# Substitutions in a minibinder against a DNA gyrase inhibitor

A tryptophan on one of the target's helices offers its broad ring to the binding site. The target is a DNA gyrase inhibitor from the Terrabacteria group, and the binder has 71 residues, with two helices joined by a long loop.

Target sequence: MKAKIEKIPSCRIAYMRQIGPYGIANSQLMEKFKCWVKSNNLFNKTSIILGIAQDNPAFVKPENCRYDACLVLPDDYCVNTDEVNLSNISEGRYAVFKINHTAEAVQKAWTEIFLELEIKRFSLDETRPILERYTVELINNHYCEICVPIQ

Starting binder: RVKISPEIAEKLNKEMQKELDKMMKEYKKWKKKRGPDNAIGGDPESPDGLISVLITIFAAILRRLLEEAAQ

A model of the two together, with the target as the first chain:
């Protein structure tokens, strides 16, 4: 499996947060977030949705784990509702892997992703989260991107 | 740097399969109760929030296995 190396620029995001054990509640949140995006006509050809599990369950108690469903905002977009929070994602390098949008594809790819990072001698940047990334094209073709932060 | 031996890869795959089966069972149960329509593109199953959870759980399993191997 080949990585595409990408420098993702800093960006503003609108997000909804679920706090609690990672699991079905995160899927429920993503459905709520998609409803918000759709209702506000915010998903077009240039839009980017991110799924971000902010905490590592090896080190954070299940009840404190944070999951964010995010939309990358256009530079001049003003959010005027309490339904979402605002934040920024810092600029950084990522090894980007495009996979089929299935649980089985993630499992199959996971070891290969880390072998590719090892072969290419990339160091994982543990200060930034792994991003699950979607565009309109990715969704329509049944793909997602796994963006692994590298130093 | 991260280094994954064949032994660690095998253990990782076994533990990932357990978590995948568990999550897919819970997801299917929730999906049957969900209303029909939150699609924002041509695939109503995407995004689903499940993939990012699996990625995170798989990363945690890998970290633990690497720490155990270093002991």
């Amino acid at each position: 499996m080949k990585a595409k190396i990408e420098k993702i620029p800093s960006c503003r995001i609108a997000y909804m947060r679920q706090i609690g054990p990672y699991g079905i509640a995160n899927s429920q949140l993503m459905e709520k977030f998609k409803c918000w995006v759709k209702s506000n006509n915010l998903f077009n050809k240039t839009s980017i949705i991110l799924g971000i599990a902010q905490d590592n369950p090896a080190f954070v108690k299940p009840e404190n784990c944070r999951y964010d469903a995010c939309l990358v905002l256009p530079d001049d977009y003003c959010v005027n509702t309490d339904e979402v929070n605002l934040s920024n994602i810092s600029e950084g390098r990522y090894a980007v892997f495009k996979i089929n949008h299935t649980a089985e594809a993630v499992q199959k790819a996971w070891t290969e992703i880390f072998l590719e990072l090892e072969i290419k001698r990339f160091s994982l940047d543990e200060t930034r989260p792994i991003l699950e990334r979607y565009t309109v094209e990715l969704i329509n073709n049944h793909y997602c991107e796994i963006c692994v932060p590298i130093q | 740097r991260v280094k994954i031996s064949p032994e660690i890869a095998e253990k990782l795959n076994k533990e990932m399969q357990k978590e995948l089966d568990k999550m897919m069972k819970e997801y299917k149960k929730w999906k049957k109760k969900r209303g029909p329509d939150n699609a924002i593109g041509g695939d109503p199953e995407s995004p689903d929030g499940l993939i990012s959870v699996l990625i995170t759980i798989f990363a945690a399993i890998l970290r633990r296995l690497l720490e155990e191997a270093a002991q």

The structures and binding effects, however believable, are computed rather than measured. Each trial alters the parent, the best binder so far.

## Methionine 24 to histidine, glutamate 45 to methionine

Binder Met24, in helix 1, rests on target Ala103, while loop residue Glu45 grazes target His101. Do these substitutions reduce predicted binding?

Yes, greatly. His24 finds no steady partner, Met45 meets target Ile24, and the binder shifts. Losing a nonpolar contact on helix 1 may contribute.

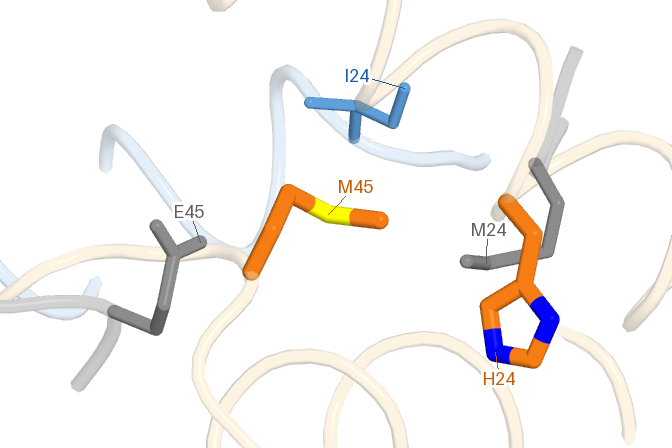
Glutamate 45 to methionine and methionine 24 to histidine, with target Ile24 and the old binder overlaid on the new pose (old side chains gray, new orange, target blue). Dashes in these pictures mark polar contacts in a single prediction; the description keeps to bonds found in a majority of the models.

## Proline 47 to tyrosine, isoleucine 51 to histidine

The binder's loop residue Pro47 touches target Met30, Lys34 and Tyr134; its Ile51, in helix 2, touches target His101, Val106 and Glu132. Would this variant hold more firmly?

No, far less firmly, as modelled. Tyr47 moves to target Thr102 and Ala103 as the pose shifts, and His51 hydrogen-bonds to target Glu132. Tyrosine may not fit proline's niche, and histidine may be too polar beside target Val106.

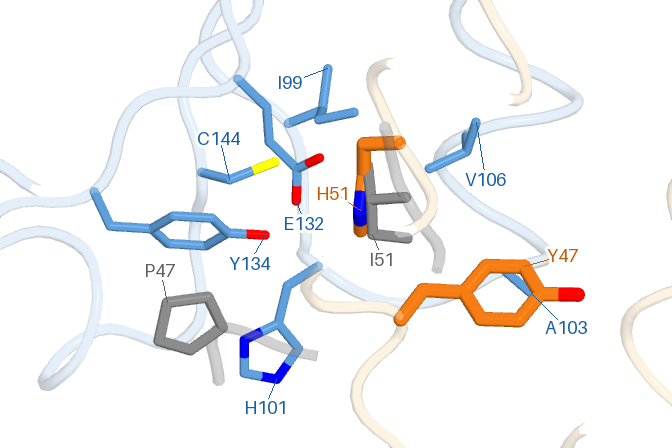
Isoleucine 51 to histidine and proline 47 to tyrosine, with target Ala103, Val106 and Glu132.

## Isoleucine 40 to valine, arginine 63 to methionine

Binder Ile40, in the loop, lies against target Lys34, Phe43 and Ile139. Arg63, in helix 2, touches target Phe59 and forms a salt bridge with target Glu126. Does the pair weaken predicted binding?

Yes, severely. The variant cannot be placed reliably, so blaming the smaller side chain or the missing charge is conjecture.

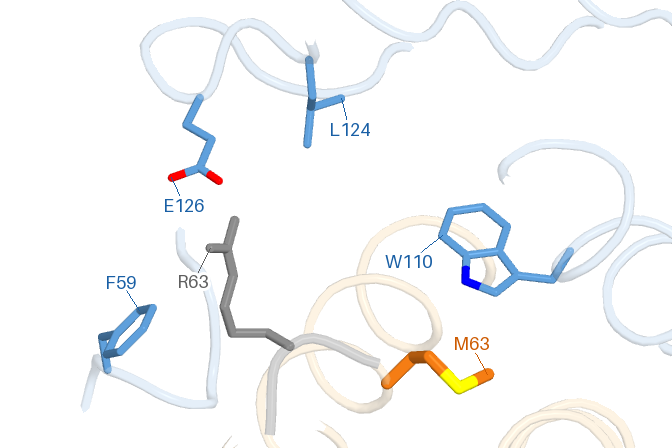
Arginine 63 to methionine, overlaid on the parent's pose, with target Phe59 and Glu126.

## Glutamate 26 to phenylalanine, phenylalanine 58 to leucine

Binder Glu26, in helix 1, brushes target Ile24; Phe58, in helix 2, spans target Val106, Gln107 and Trp110. Does the variant retain, exceed or fall short of the parent's predicted binding?

It falls far short. Phe26 settles on target Ile24, but Leu58 reaches only target Trp110. Leucine probably covers too little of that helix.

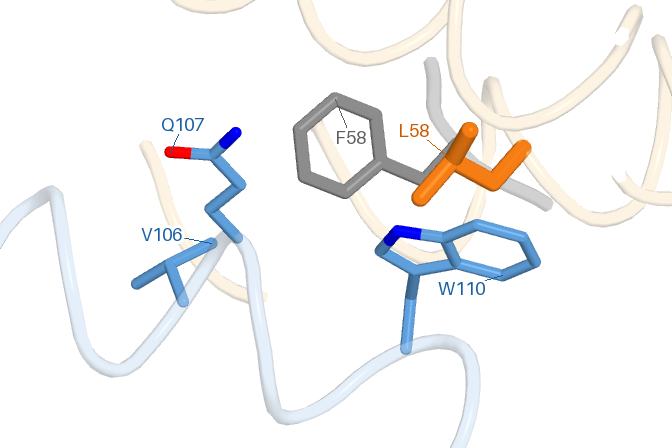
Phenylalanine 58 to leucine, with target Val106, Gln107 and Trp110.

## Aspartate 43 to asparagine, isoleucine 51 to leucine

The binder's loop residue Asp43 meets target Ile139 and His142, while its Ile51 touches target His101, Val106 and Glu132. Do these conservative substitutions reduce computed binding?

Yes, they reduce it. Asn43 keeps the same partners, but Leu51 keeps only target Val106, suggesting that isoleucine's branching matters.

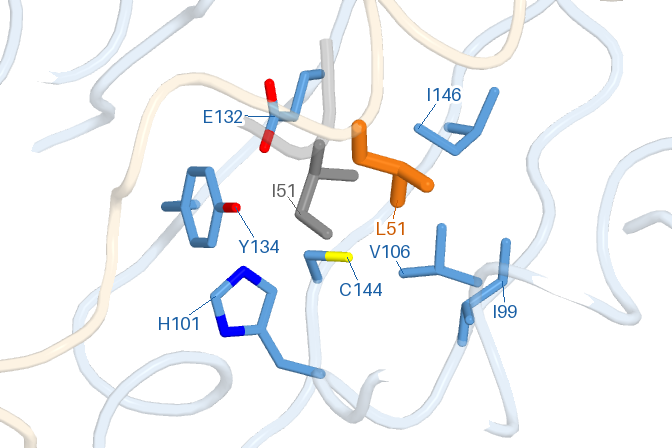
Isoleucine 51 to leucine, with target His101, Val106 and Glu132.

## Serine 46 to valine, aspartate 48 to phenylalanine

In the binder's loop, Ser46 touches target His101 and Ile139, and Asp48 lies against target His101, near target Glu132. Would the variant grip more firmly?

Yes, it is predicted to, and it becomes the parent. In a shifted pose, Val46 meets target Thr102, Ala103 and Val106, and Phe48 meets target Lys34, His101, Tyr134 and Ile139. Burying nonpolar surface and relieving repulsion between two acids may both help.

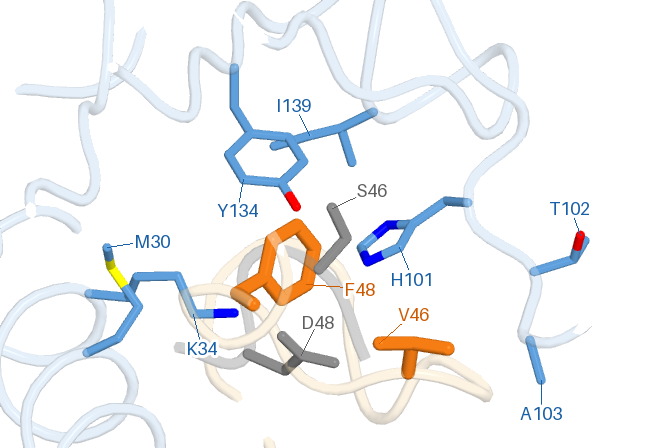
Aspartate 48 to phenylalanine and serine 46 to valine, with target Lys34, Ala103, Tyr134 and Ile139.

## Proline 44 to aspartate

Binder Pro44, in the loop, leans on target His101. Does aspartate weaken predicted binding?

Yes, sharply. Asp44 instead touches target Thr102 and makes a backbone hydrogen bond with target Ala103. A charged, more flexible residue probably seats the loop less well.

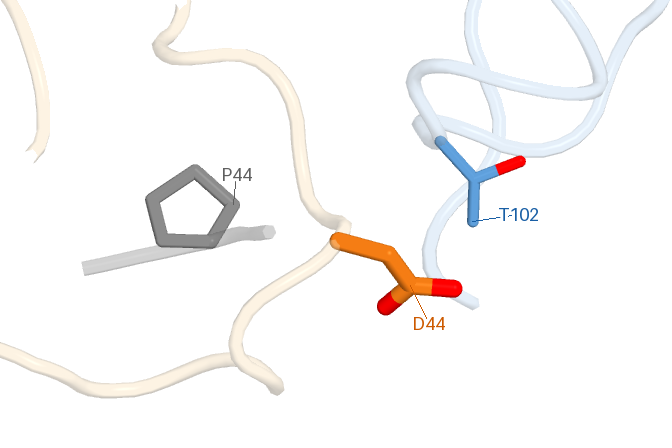
Proline 44 to aspartate, with target Thr102 and the old binder overlaid on the new pose.

## Glutamate 45 to aspartate

Binder Glu45 now touches target Thr102 and Ala103, hydrogen-bonding to the latter's backbone. Does the shorter acid retain, exceed or fall short of the parent's computed binding?

It roughly retains it, and the parent stays. Asp45 has no stable contact, so glutamate's contacts apparently add little.

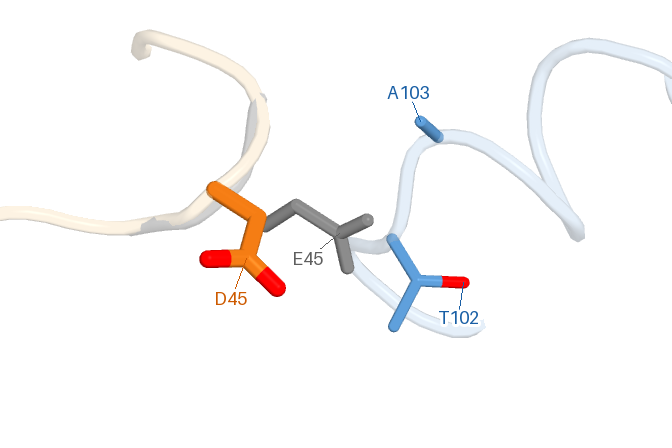
Glutamate 45 to aspartate, with target Thr102 and Ala103.

## Serine 52 to glutamate, valine 53 to alanine

In binder helix 2, Ser52 hydrogen-bonds to target Gly51 and Glu132, and Val53 touches target Tyr22, Asn26 and Tyr67. Does the pair reduce predicted binding?

Yes, by a wide margin. Glu52 presses against target Ile52, Ala53, Ile130 and Glu132, while the binder's new alanine hardly reaches valine's partners. Crowding, charge repulsion and lost packing are all plausible causes.

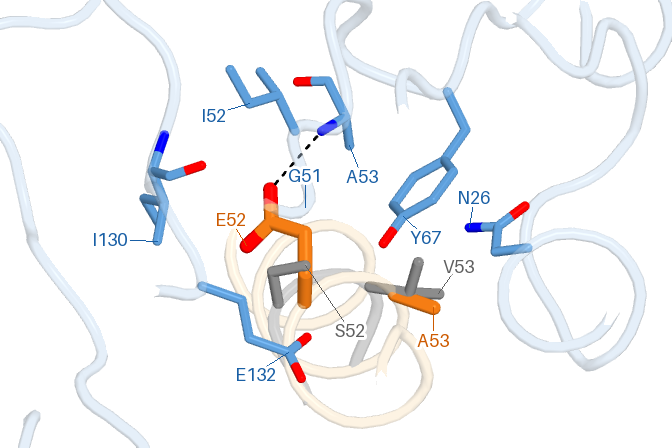
Serine 52 to glutamate and valine 53 to alanine, with target Asn26, Gly51, Tyr67 and Glu132.

## Tryptophan 30 to histidine, leucine 54 to tyrosine

Binder Trp30, in helix 1, covers target Gln28 and Glu31; Leu54, in helix 2, skims target Val106. Would this variant hold more firmly?

No, less firmly, by prediction. His30 hydrogen-bonds to target Gln28, and Tyr54 reaches target Val106, Gln107 and Trp110. Binder Leu20 loses touch with that tryptophan, so the tyrosine may displace useful packing; the smaller ring at 30 could also cost.

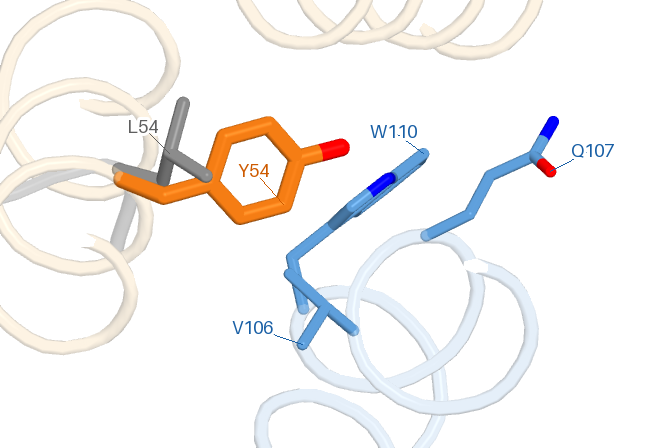
Leucine 54 to tyrosine, with target Val106, Gln107 and Trp110.

## Serine 52 to lysine, alanine 60 to valine

Binder Ser52 bonds to target Gly51 and Glu132; further along helix 2, Ala60 touches target Pro57 and Ala58. Does the pair weaken modelled binding?

Yes, greatly. Val60 keeps alanine's partners, but Lys52 loses serine's side-chain hydrogen bonds. Variants with either charge at 52 fare badly, suggesting a need for something small.

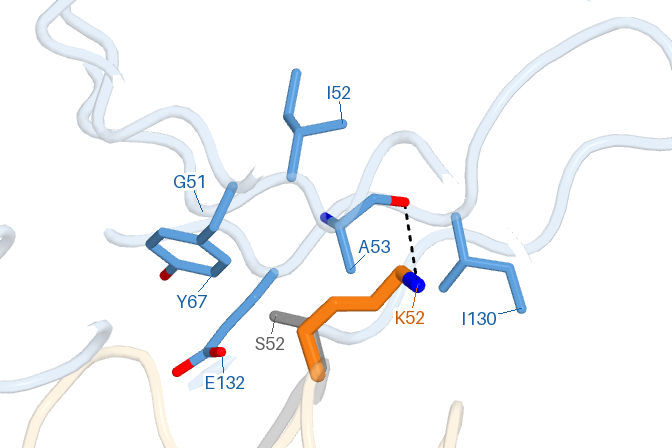
Serine 52 to lysine, with target Gly51, Ala53, Ile130 and Glu132.

## Leucine 20 to phenylalanine

Binder Leu20, in helix 1, sits against target Gln107 and Trp110. Does the variant retain, exceed or fall short of the parent's predicted binding?

It exceeds it and is carried forward. Phe20 keeps both partners and adds target Ala103, while binder Leu54 gains target Trp110. The larger ring probably fills the gap between helices better.

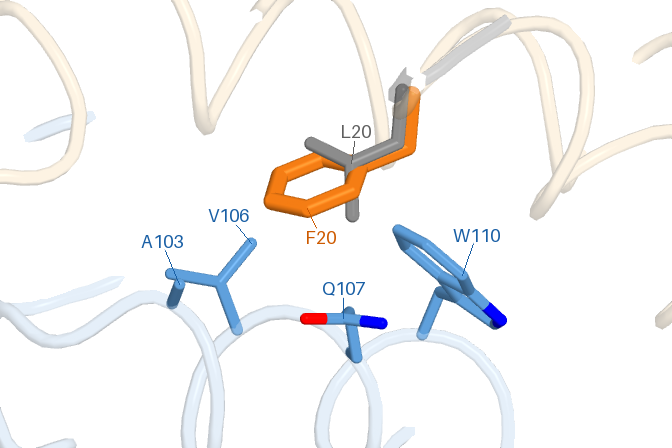
Leucine 20 to phenylalanine, with target Ala103, Gln107 and Trp110.

## Aspartate 37 to serine, proline 44 to phenylalanine

In the binder's loop, Asp37 lies against target Glu31, and Pro44 against target His101. Do these substitutions reduce computed binding?

No, they increase it, and both are kept. Ser37 hydrogen-bonds to target Glu31, and Phe44 spans target His101, Ile139 and His142. Relieved repulsion, broader packing or both may be responsible.

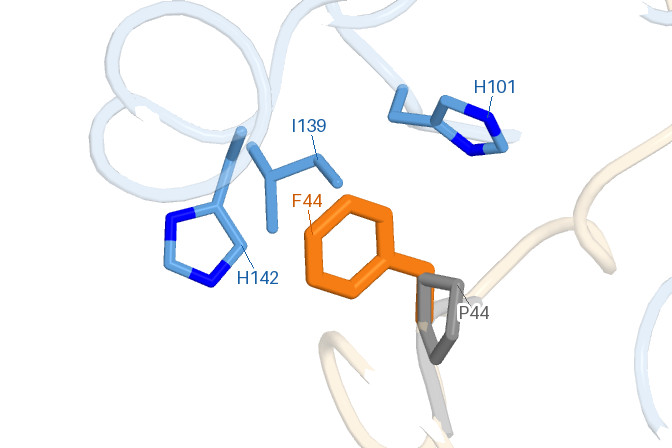
Proline 44 to phenylalanine, with target His101, Ile139 and His142.

## Isoleucine 40 to alanine, isoleucine 51 to threonine

Binder Ile40 now touches target Lys34, Val37, Lys38 and Phe43; binder Ile51 touches target His101, Val106, Cys144 and Ile146. Does shrinking both weaken predicted binding?

Yes, it does. Ala40 loses target Val37 and Lys38, and Thr51 loses target Cys144, though it hydrogen-bonds to target His101. Two largely nonpolar pockets are probably left underfilled.

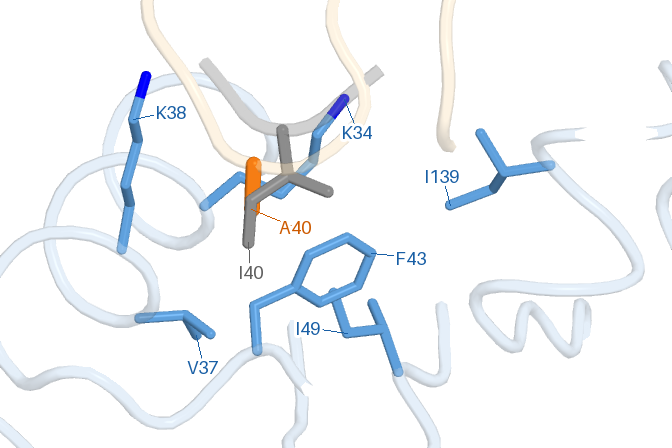
Isoleucine 40 to alanine, with target Lys34, Val37, Lys38 and Phe43.

## Phenylalanine 48 to lysine, alanine 60 to threonine

Binder Phe48 nestles among target Lys34, Tyr134 and Ile139, and binder Ala60 against target Pro57 and Ala58. Would the variant hold more firmly?

No, its expected hold is looser. Both keep their partners, and Thr60 adds a hydrogen bond to target Asn56. Lys48, however, brings positive charge beside target Lys34, a likely penalty.

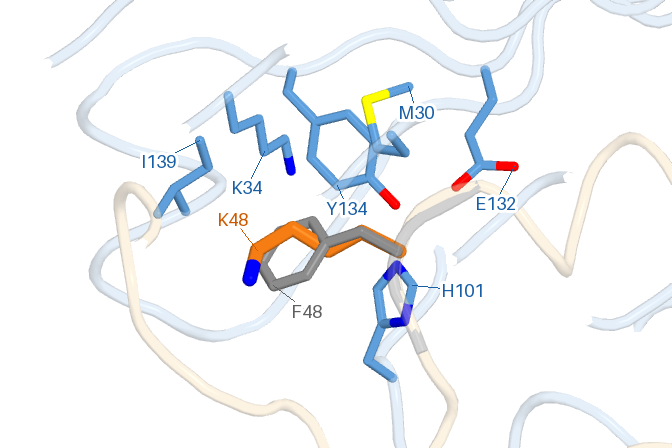
Phenylalanine 48 to lysine, with target Lys34, Tyr134 and Ile139.

## Arginine 34 to aspartate, alanine 39 to glycine

Binder Arg34, in helix 1, forms a salt bridge with target Glu31; loop residue Ala39 touches target Glu31 and Lys34. Does the variant retain, exceed or fall short of the parent's predicted binding?

It retains about the same, and the parent stays. Asp34 makes no lasting contact, while the backbones of binder Gly39 and Asn38 hydrogen-bond to target Glu31. These bonds may compensate, or the bridge may matter little.

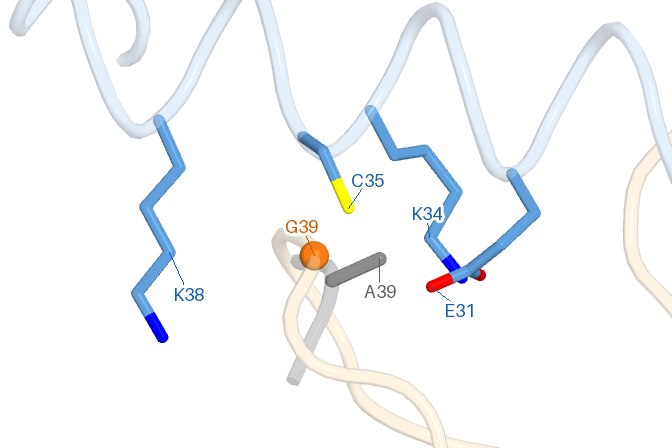
Alanine 39 to glycine, with target Glu31 and Lys34.

## The resulting design

The best design combines leucine 20 to phenylalanine, aspartate 37 to serine, proline 44 to phenylalanine, serine 46 to valine and aspartate 48 to phenylalanine. Its interface is modelled with confidence, and its predicted binding far exceeds the starting binder's.

Final binder: RVKISPEIAEKLNKEMQKEFDKMMKEYKKWKKKRGPSNAIGGDFEVPFGLISVLITIFAAILRRLLEEAAQ

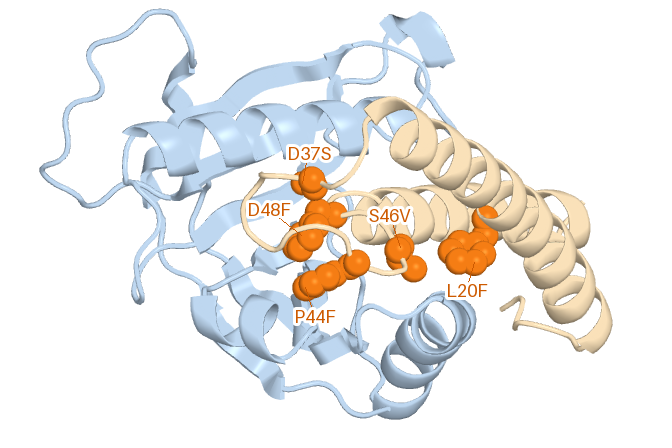
The final complex, with the target pale blue, the binder pale orange and the substituted side chains as orange spheres.

## What this target wants

The predictions favor phenylalanines at binder positions 20 and 58, against the helix bearing target Trp110. In the binder's loop they favor nonpolar side chains: Phe44 and Phe48 around target Ile139, Val46 by target Val106, and Ile40 by target Phe43. Neutral Ser37 suits target Glu31. In binder helix 2, they favor keeping branched Ile51 and Val53 around a small, hydrogen-bonding Ser52, and possibly Arg63 opposite target Glu126.

They disfavor charge at binder positions 44, 48 and 52, smaller side chains at 40, 53 and 58, and histidine, leucine or threonine at 51. Positions 34 and 45 appear more tolerant. Only 20, 44 and 45 are varied alone, so the other preferences are inferred from paired substitutions.